The binder covered a surface of a Moraxella thioredoxin family protein where acidic side chains lay beside a nonpolar patch and exposed loop backbone.

Target sequence: MSNYLSSQTLKALDQLLDDRHALSRLPKETYQHIYAQILATLGVTNKGWYLLGTEGCHLCHNIQAIIEHALAMTAVPIVFRVLDLADSQDEALIDALGVSIPILLTQDQMMLYPFGLMDVMNLLKSSAVKPWIV

Starting minibinder, 72 residues: RERYVAFIRSSPRSRSAYELALGDPRLRGVLEARLERVDRIDPGSEEGRPRQRRALRHIVIFILRSAAELSQ

Predicted structure:
Amino acid sequence: MSNYLSSQTLKALDQLLDDRHALSRLPKETYQHIYAQILATLGVTNKGWYLLGTEGCHLCHNIQAIIEHALAMTAVPIVFRVLDLADSQDEALIDALGVSIPILLTQDQMMLYPFGLMDVMNLLKSSAVKPWIV
Amino acid sequence: RERYVAFIRSSPRSRSAYELALGDPRLRGVLEARLERVDRIDPGSEEGRPRQRRALRHIVIFILRSAAELSQ
């Protein structure tokens, strides 16, 4: 498994600097490849929700609490973990995403700060998690 | 110490963020304190070098996020 992002992935991530929704226009399989590559640089292979941030980041702690609250309210069985960008072996990831933390990374989309509770709740609805969606 | 700054300034974005942090008295104080903590990590141990590198990456992330907040 590669500890480094492909040049294609880095180009896609660089577009986020000008358009925070750039990845949502990609084919789903292309996005999921980017998702897997990001996680691989952090030593992660399991599917789930991940909050990308760093130690001592006050915004990251606030967003973590919001996400945990949303997941608790919906009783959705989603695996959620907090990851630190400083643990990535690929420093290009830090350069590309460090300005945008906290970042909620899921199999369905990447959500860049700013976002709040309503955005997380909307994501839960759109992720097609059947027990919660009416 | 000069090696740490070179690492932090290694890309155009982190270099710009570093300079913005130096120009803000609050951020400069935090940055200098974090650099002093890196100096206290023993690089001679097998665990010290990875911890030192991680601490430097953490500083880069901090200034990137902080500079973005200042620009907003």

All structures and binding outcomes described here came from computation, and none was measured experimentally. Residues belong to the binder unless identified as the target's.

At the start, the binder's fourth helix supplied most of the interface. Arg54 formed salt bridges with target Asp84 and Asp87, while Arg57, His58 and Arg65 hydrogen-bonded to the target backbone. Ile61 rested against target Thr54, Leu85, Ala86 and Ile94, and Leu64 and Ala68 met target Val99. From outside this helix, Phe7 lay against target Glu91, and Ser11 and Arg13 engaged target Asp95.

## Variant 1

R13E/R57L/I61G was predicted to diminish binding greatly. Arg13 had paired with target Asp95, which glutamate would probably repel. Leucine could not reproduce the hydrogen bond from Arg57 to target Ala86, and glycine removed the nonpolar bulk of Ile61. The variant could not be placed reliably on the target, so these explanations rested on the earlier contacts alone.

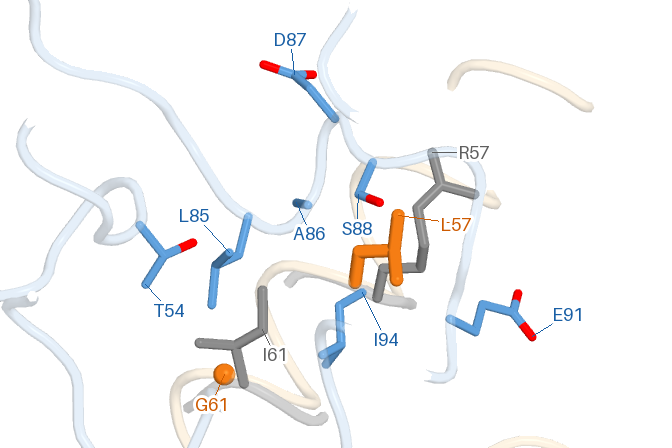
R57L/I61G overlaid on the earlier pose near target Leu85, Ala86 and Ile94, with old side chains gray, new ones orange and target residues blue. Dashes in these pictures mark polar contacts in a single prediction; a bond that most other predictions lack is treated as absent in the text.

## Variant 2

F7R/S10R scored above the starting design and became the best design so far. Ser10 had made no lasting contact, whereas Arg10 formed salt bridges with target Glu91 and Asp95, a likely source of the gain. Position 7 gave up its packing against target Glu91, and Arg13 lost its salt bridge to target Asp95.

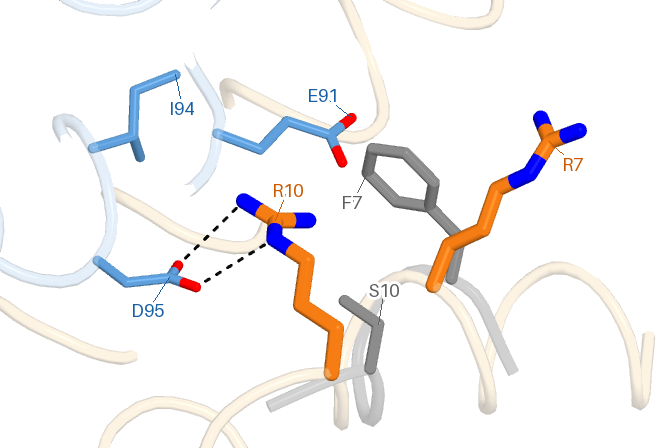
F7R/S10R beside target Glu91, Ile94 and Asp95.

## Variant 3

Predicted affinity was higher with E2R/S16R/R65H, and all three substitutions were carried forward. His65 kept the arginine's packing and backbone hydrogen bond at target Ile101, lost the bond to target Val99, and lay against target Cys57 instead of Leu59. The compact ring may have suited these loops, although Arg2 and Arg16, without stable contacts, could have helped through attraction to the acidic surface.

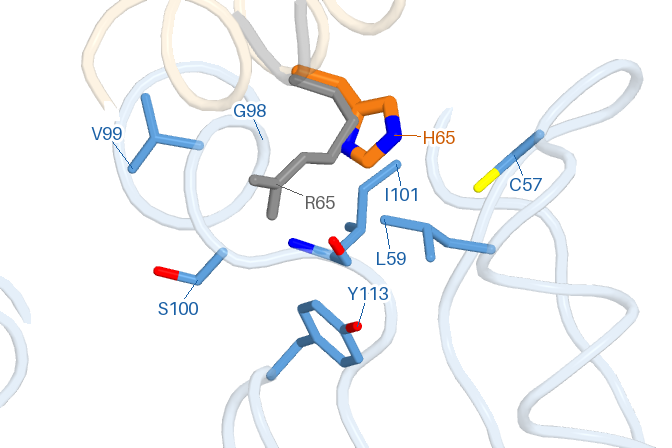
R65H among target Cys57, Leu59, Val99 and Ile101.

## Variant 4

H58Q/I61L/L64G came out far behind the best design so far in the prediction. Leu61 retained the partners of isoleucine, but Gln58 lost the hydrogen bond to target Thr54. Leu64 had covered target Asp95, Gly98 and Val99, and glycine only grazed the last. Lost packing and a more flexible helix plausibly contributed.

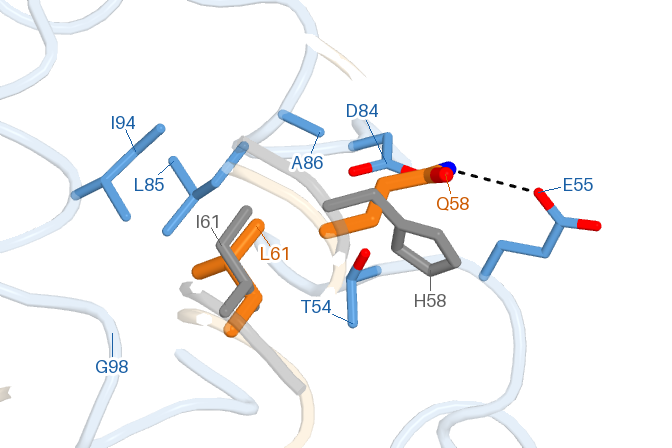
H58Q/I61L near target Thr54, Glu55, Ala86 and Ile94.

## Variant 5

R7L/L64S brought a predicted loss. In the best design so far, Arg7 had come to form a salt bridge with target Glu91, which leucine could not make. Small, polar Ser64 scarcely reached target Val99, and Ala68 also lost its contact there.

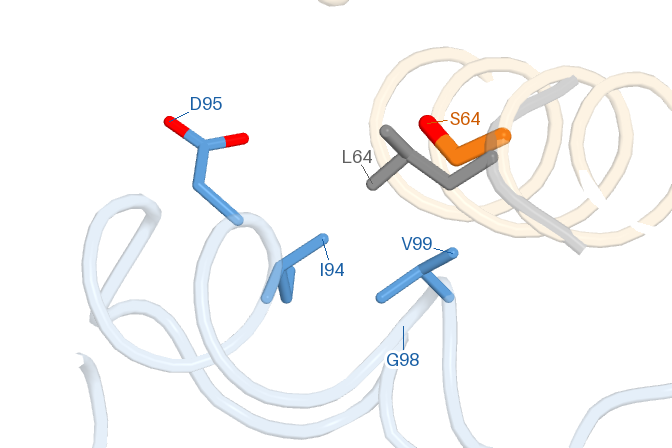
L64S opposite target Asp95, Gly98 and Val99.

## Variant 6

With R10S/L64E, predicted affinity was much lower. Restoring Ser10 removed the salt bridges to target Glu91 and Asp95. Glu64 surrendered most of the leucine's packing and introduced a negative charge near target Asp95, probably compounding the loss.

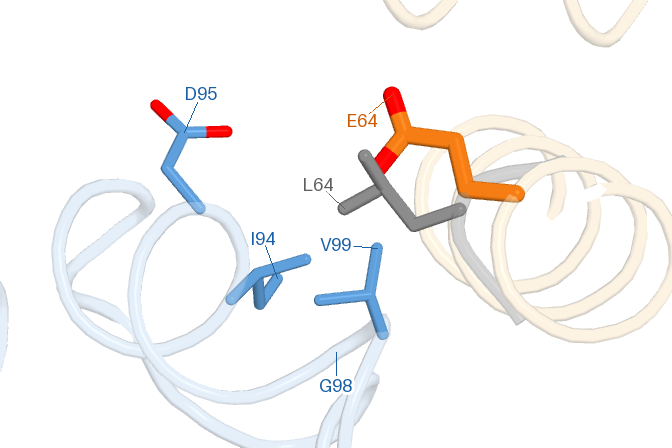
L64E near target Ile94, Asp95 and Val99.

## Variant 7

I8V/R9G/R40A/S66Q scored far below the best design so far. None of these positions held the target before or after, yet neighbouring Arg7 and Arg10 lost contacts with target Glu91. The effect may have been indirect, perhaps through glycine loosening the first helix.

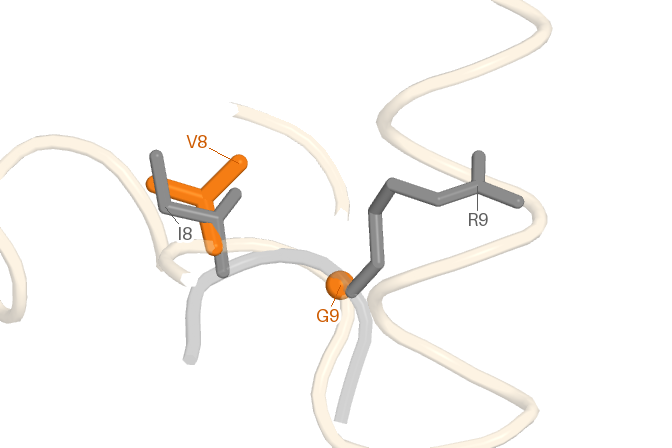
I8V/R9G, with no target residue near enough to draw.

## Variant 8

A large predicted loss followed R13N/R54M. Met54 still lay against target Ala86 but lacked the charge to pair with target Asp84 and Asp87. The shorter Asn13 lost the hydrogen bond to the backbone of target Asp95. Either substitution could have been responsible.

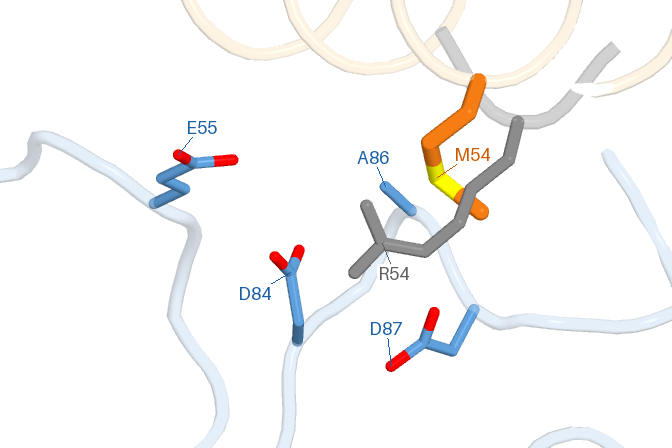
R54M beside target Asp84, Ala86 and Asp87.

## Variant 9

R7H/H58M was predicted to diminish binding sharply. His7 lost the salt bridge to target Glu91. Met58 remained against target Glu55, but could not replace the histidine's hydrogen bonds to that residue's backbone and to target Thr54, suggesting that this site preferred a polar group.

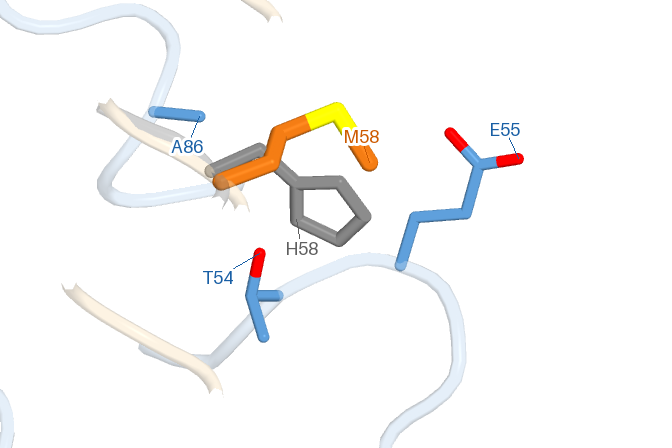
H58M next to target Thr54, Glu55 and Ala86.

## Variant 10

A6E/E69L came out ahead in the prediction and became the best design so far. Glu69 had only brushed target Leu59, whereas Leu69 packed against it, and Leu64 gained contact with target Ile94. Since Glu6 stayed off the interface, the pairing of nonpolar side chains was the likelier explanation, although it was not tested alone.

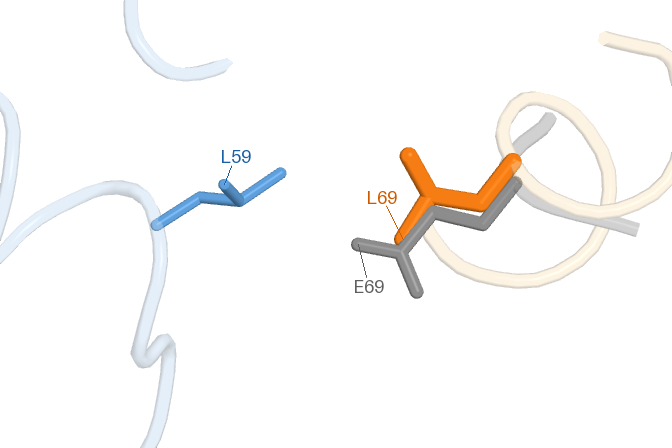
E69L beside target Leu59.

## Variant 11

Predicted affinity fell steeply with Y4F/P50E. Neither original residue had a persistent contact, and of the new ones only Glu50 grazed the target, at Gln89. Arg7 even gained interactions, so the contacts did not explain the result.

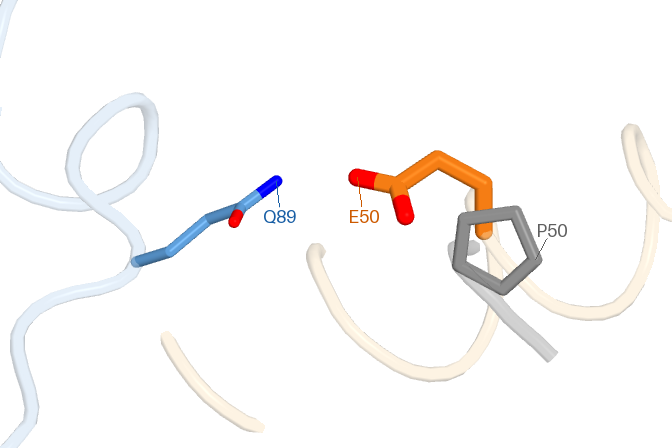
P50E near target Gln89.

## Variant 12

R13P/S14F/R57Y/H65W scored far below the best design so far. Trp65 preserved the histidine's contacts and added target Leu59, but Tyr57 lost the arginine's hydrogen bonds to the backbone of target Ala86 and Ser88. Neither Pro13 nor Phe14 engaged the target, and Ser11 lost its bond to target Asp95. Proline may also have disturbed the start of the second helix.

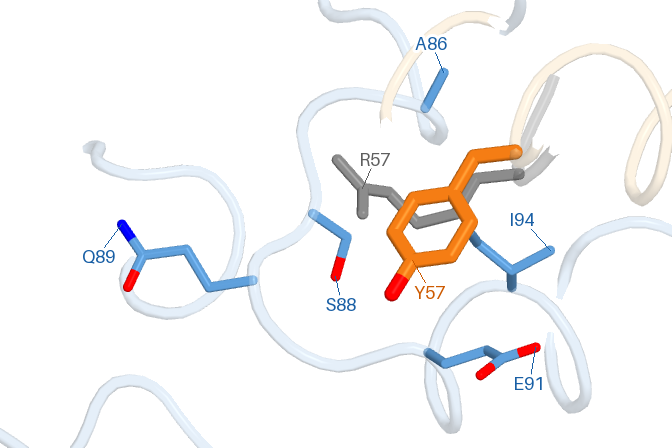
R57Y among target Ala86, Ser88, Glu91 and Ile94.

## Variant 13

I8V/R15T/L20A/G29R fell behind in the prediction. These positions, spread over the first three helices, had no stable target contacts in either design. Trimming Ile8 and Leu20 might have weakened the binder's own packing, but the interface offered no explanation.

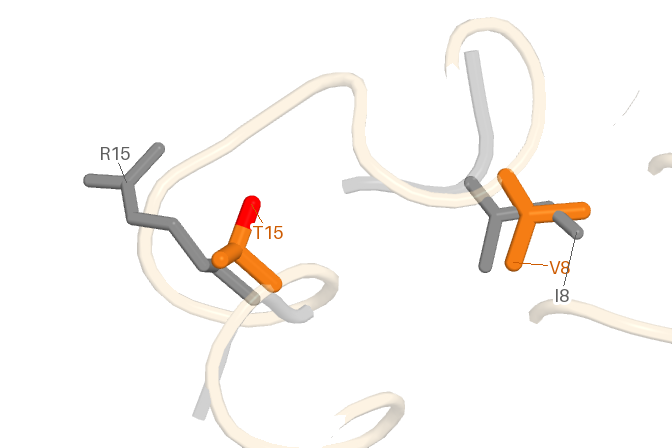
I8V/R15T, with no target residue within drawing range.

## Variant 14

V5L/Q52H left predicted affinity essentially unchanged and was not retained. Neither position engaged the target before or after substitution, consistent with the neutral result.

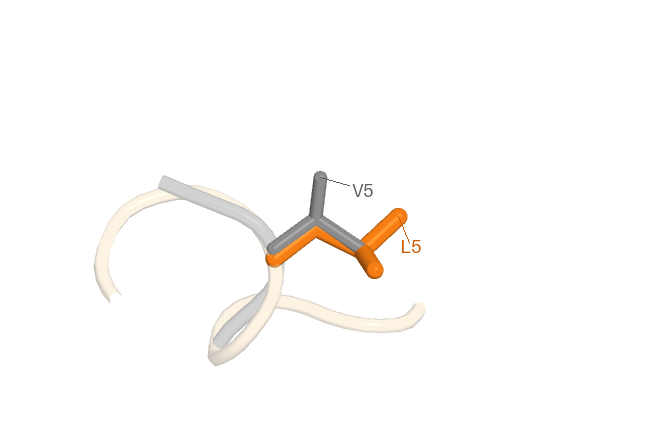
V5L, with no target residue close enough to appear.

## Variant 15

R7K/R13A/L64M gave a predicted loss. Lys7 kept the positive charge but not the salt bridge to target Glu91. Ala13 lost the arginine's packing against target Leu17 and Val99 and its bond to the backbone of target Asp95. Met64 kept all the leucine's partners except target Ile94, so the arginine replacements may have mattered more.

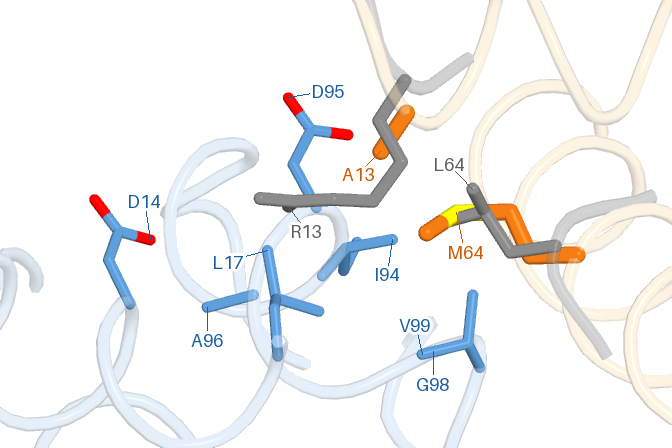
R13A/L64M near target Leu17, Ile94, Asp95 and Val99.

## Variant 16

For I8V/R9G/I59D/S71A, predicted affinity was far lower. None of the original residues had held the target. Gly9, Arg10 and Ser14 made new hydrogen bonds to target Asp95, but Ser11 lost its own, and Arg7 and Arg10 lost their salt bridges to target Glu91. The binder appeared to have shifted unfavorably, and the charge of Asp59 may also have strained its fold.

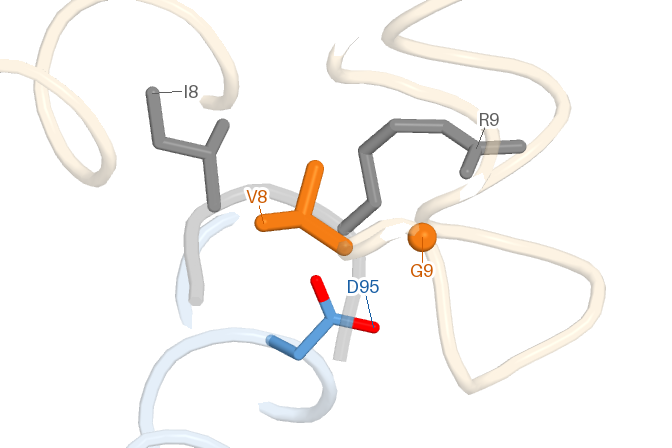
I8V/R9G near target Asp95, with the old binder overlaid on the new pose.

## Variant 17

V30Q/R37A/G44S/H58N was predicted to boost binding, and the substitutions were kept. Asn58 gave up the ring's packing but preserved the hydrogen bonds to target Thr54 and the backbone of target Glu55, which neither glutamine nor methionine had done. Arg54 also gained a salt bridge to target Glu55. The other substitutions made no lasting contacts, though they could have contributed indirectly.

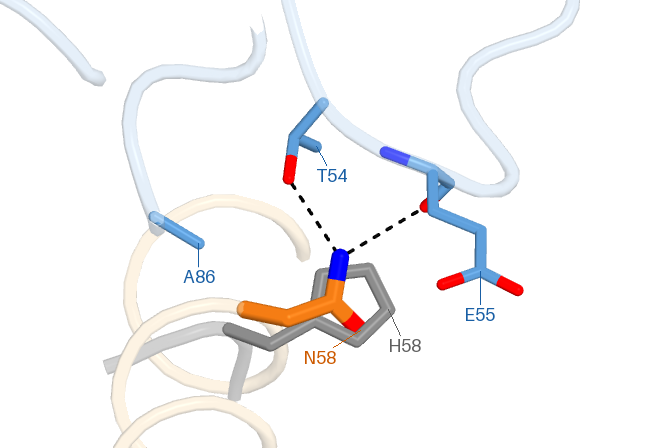
H58N beside target Thr54, Glu55 and Ala86.

## The resulting design and the target's preferences

Variant 17 was the best design overall and scored far above the start, with a confidently modelled interface. It carried E2R/A6E/F7R/S10R/S16R/V30Q/R37A/G44S/H58N/R65H/E69L.

Final sequence: RRRYVERIRRSPRSRRAYELALGDPRLRGQLEARLEAVDRIDPSSEEGRPRQRRALRNIVIFILHSAALLSQ

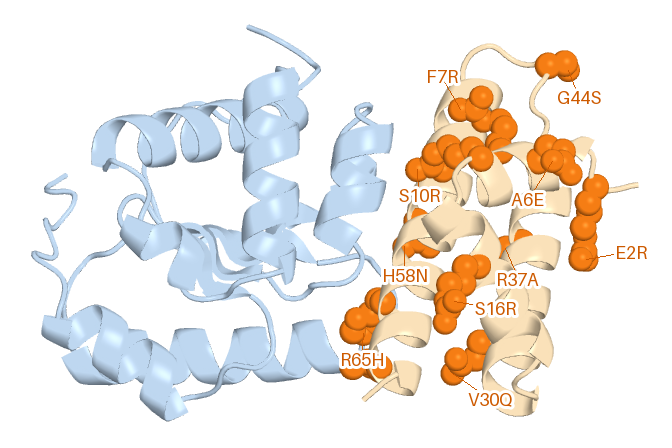
The final complex, with the target pale blue, the binder pale orange and side chains differing from the start as orange spheres.

Because substitutions always came in groups, the preferences of single positions remained inferences. The predictions favored arginines facing the target's acids: Arg7 at target Glu91, Arg10 at target Glu91 and Asp95, Arg13 at target Asp14 and the Asp95 backbone, and Arg54 at target Glu55, Asp84 and Asp87. They also favored side chains able to hydrogen-bond to exposed backbone, namely Arg57 at target Ala86 and Ser88, asparagine or histidine at position 58 beside target Glu55, and His65 at target Ile101.

Between these polar contacts, the preferred side chains were large and aliphatic, with Ile61 over target Leu85, Ala86 and Ile94, and Leu64 over target Gly98 and Val99. Leu69 accompanied a predicted gain, although it was His65 that covered target Leu59 in the final model. The predictions argued against small or acidic residues at position 64, replacement of the interface arginines, and glycine within helices, even at positions that did not touch the target.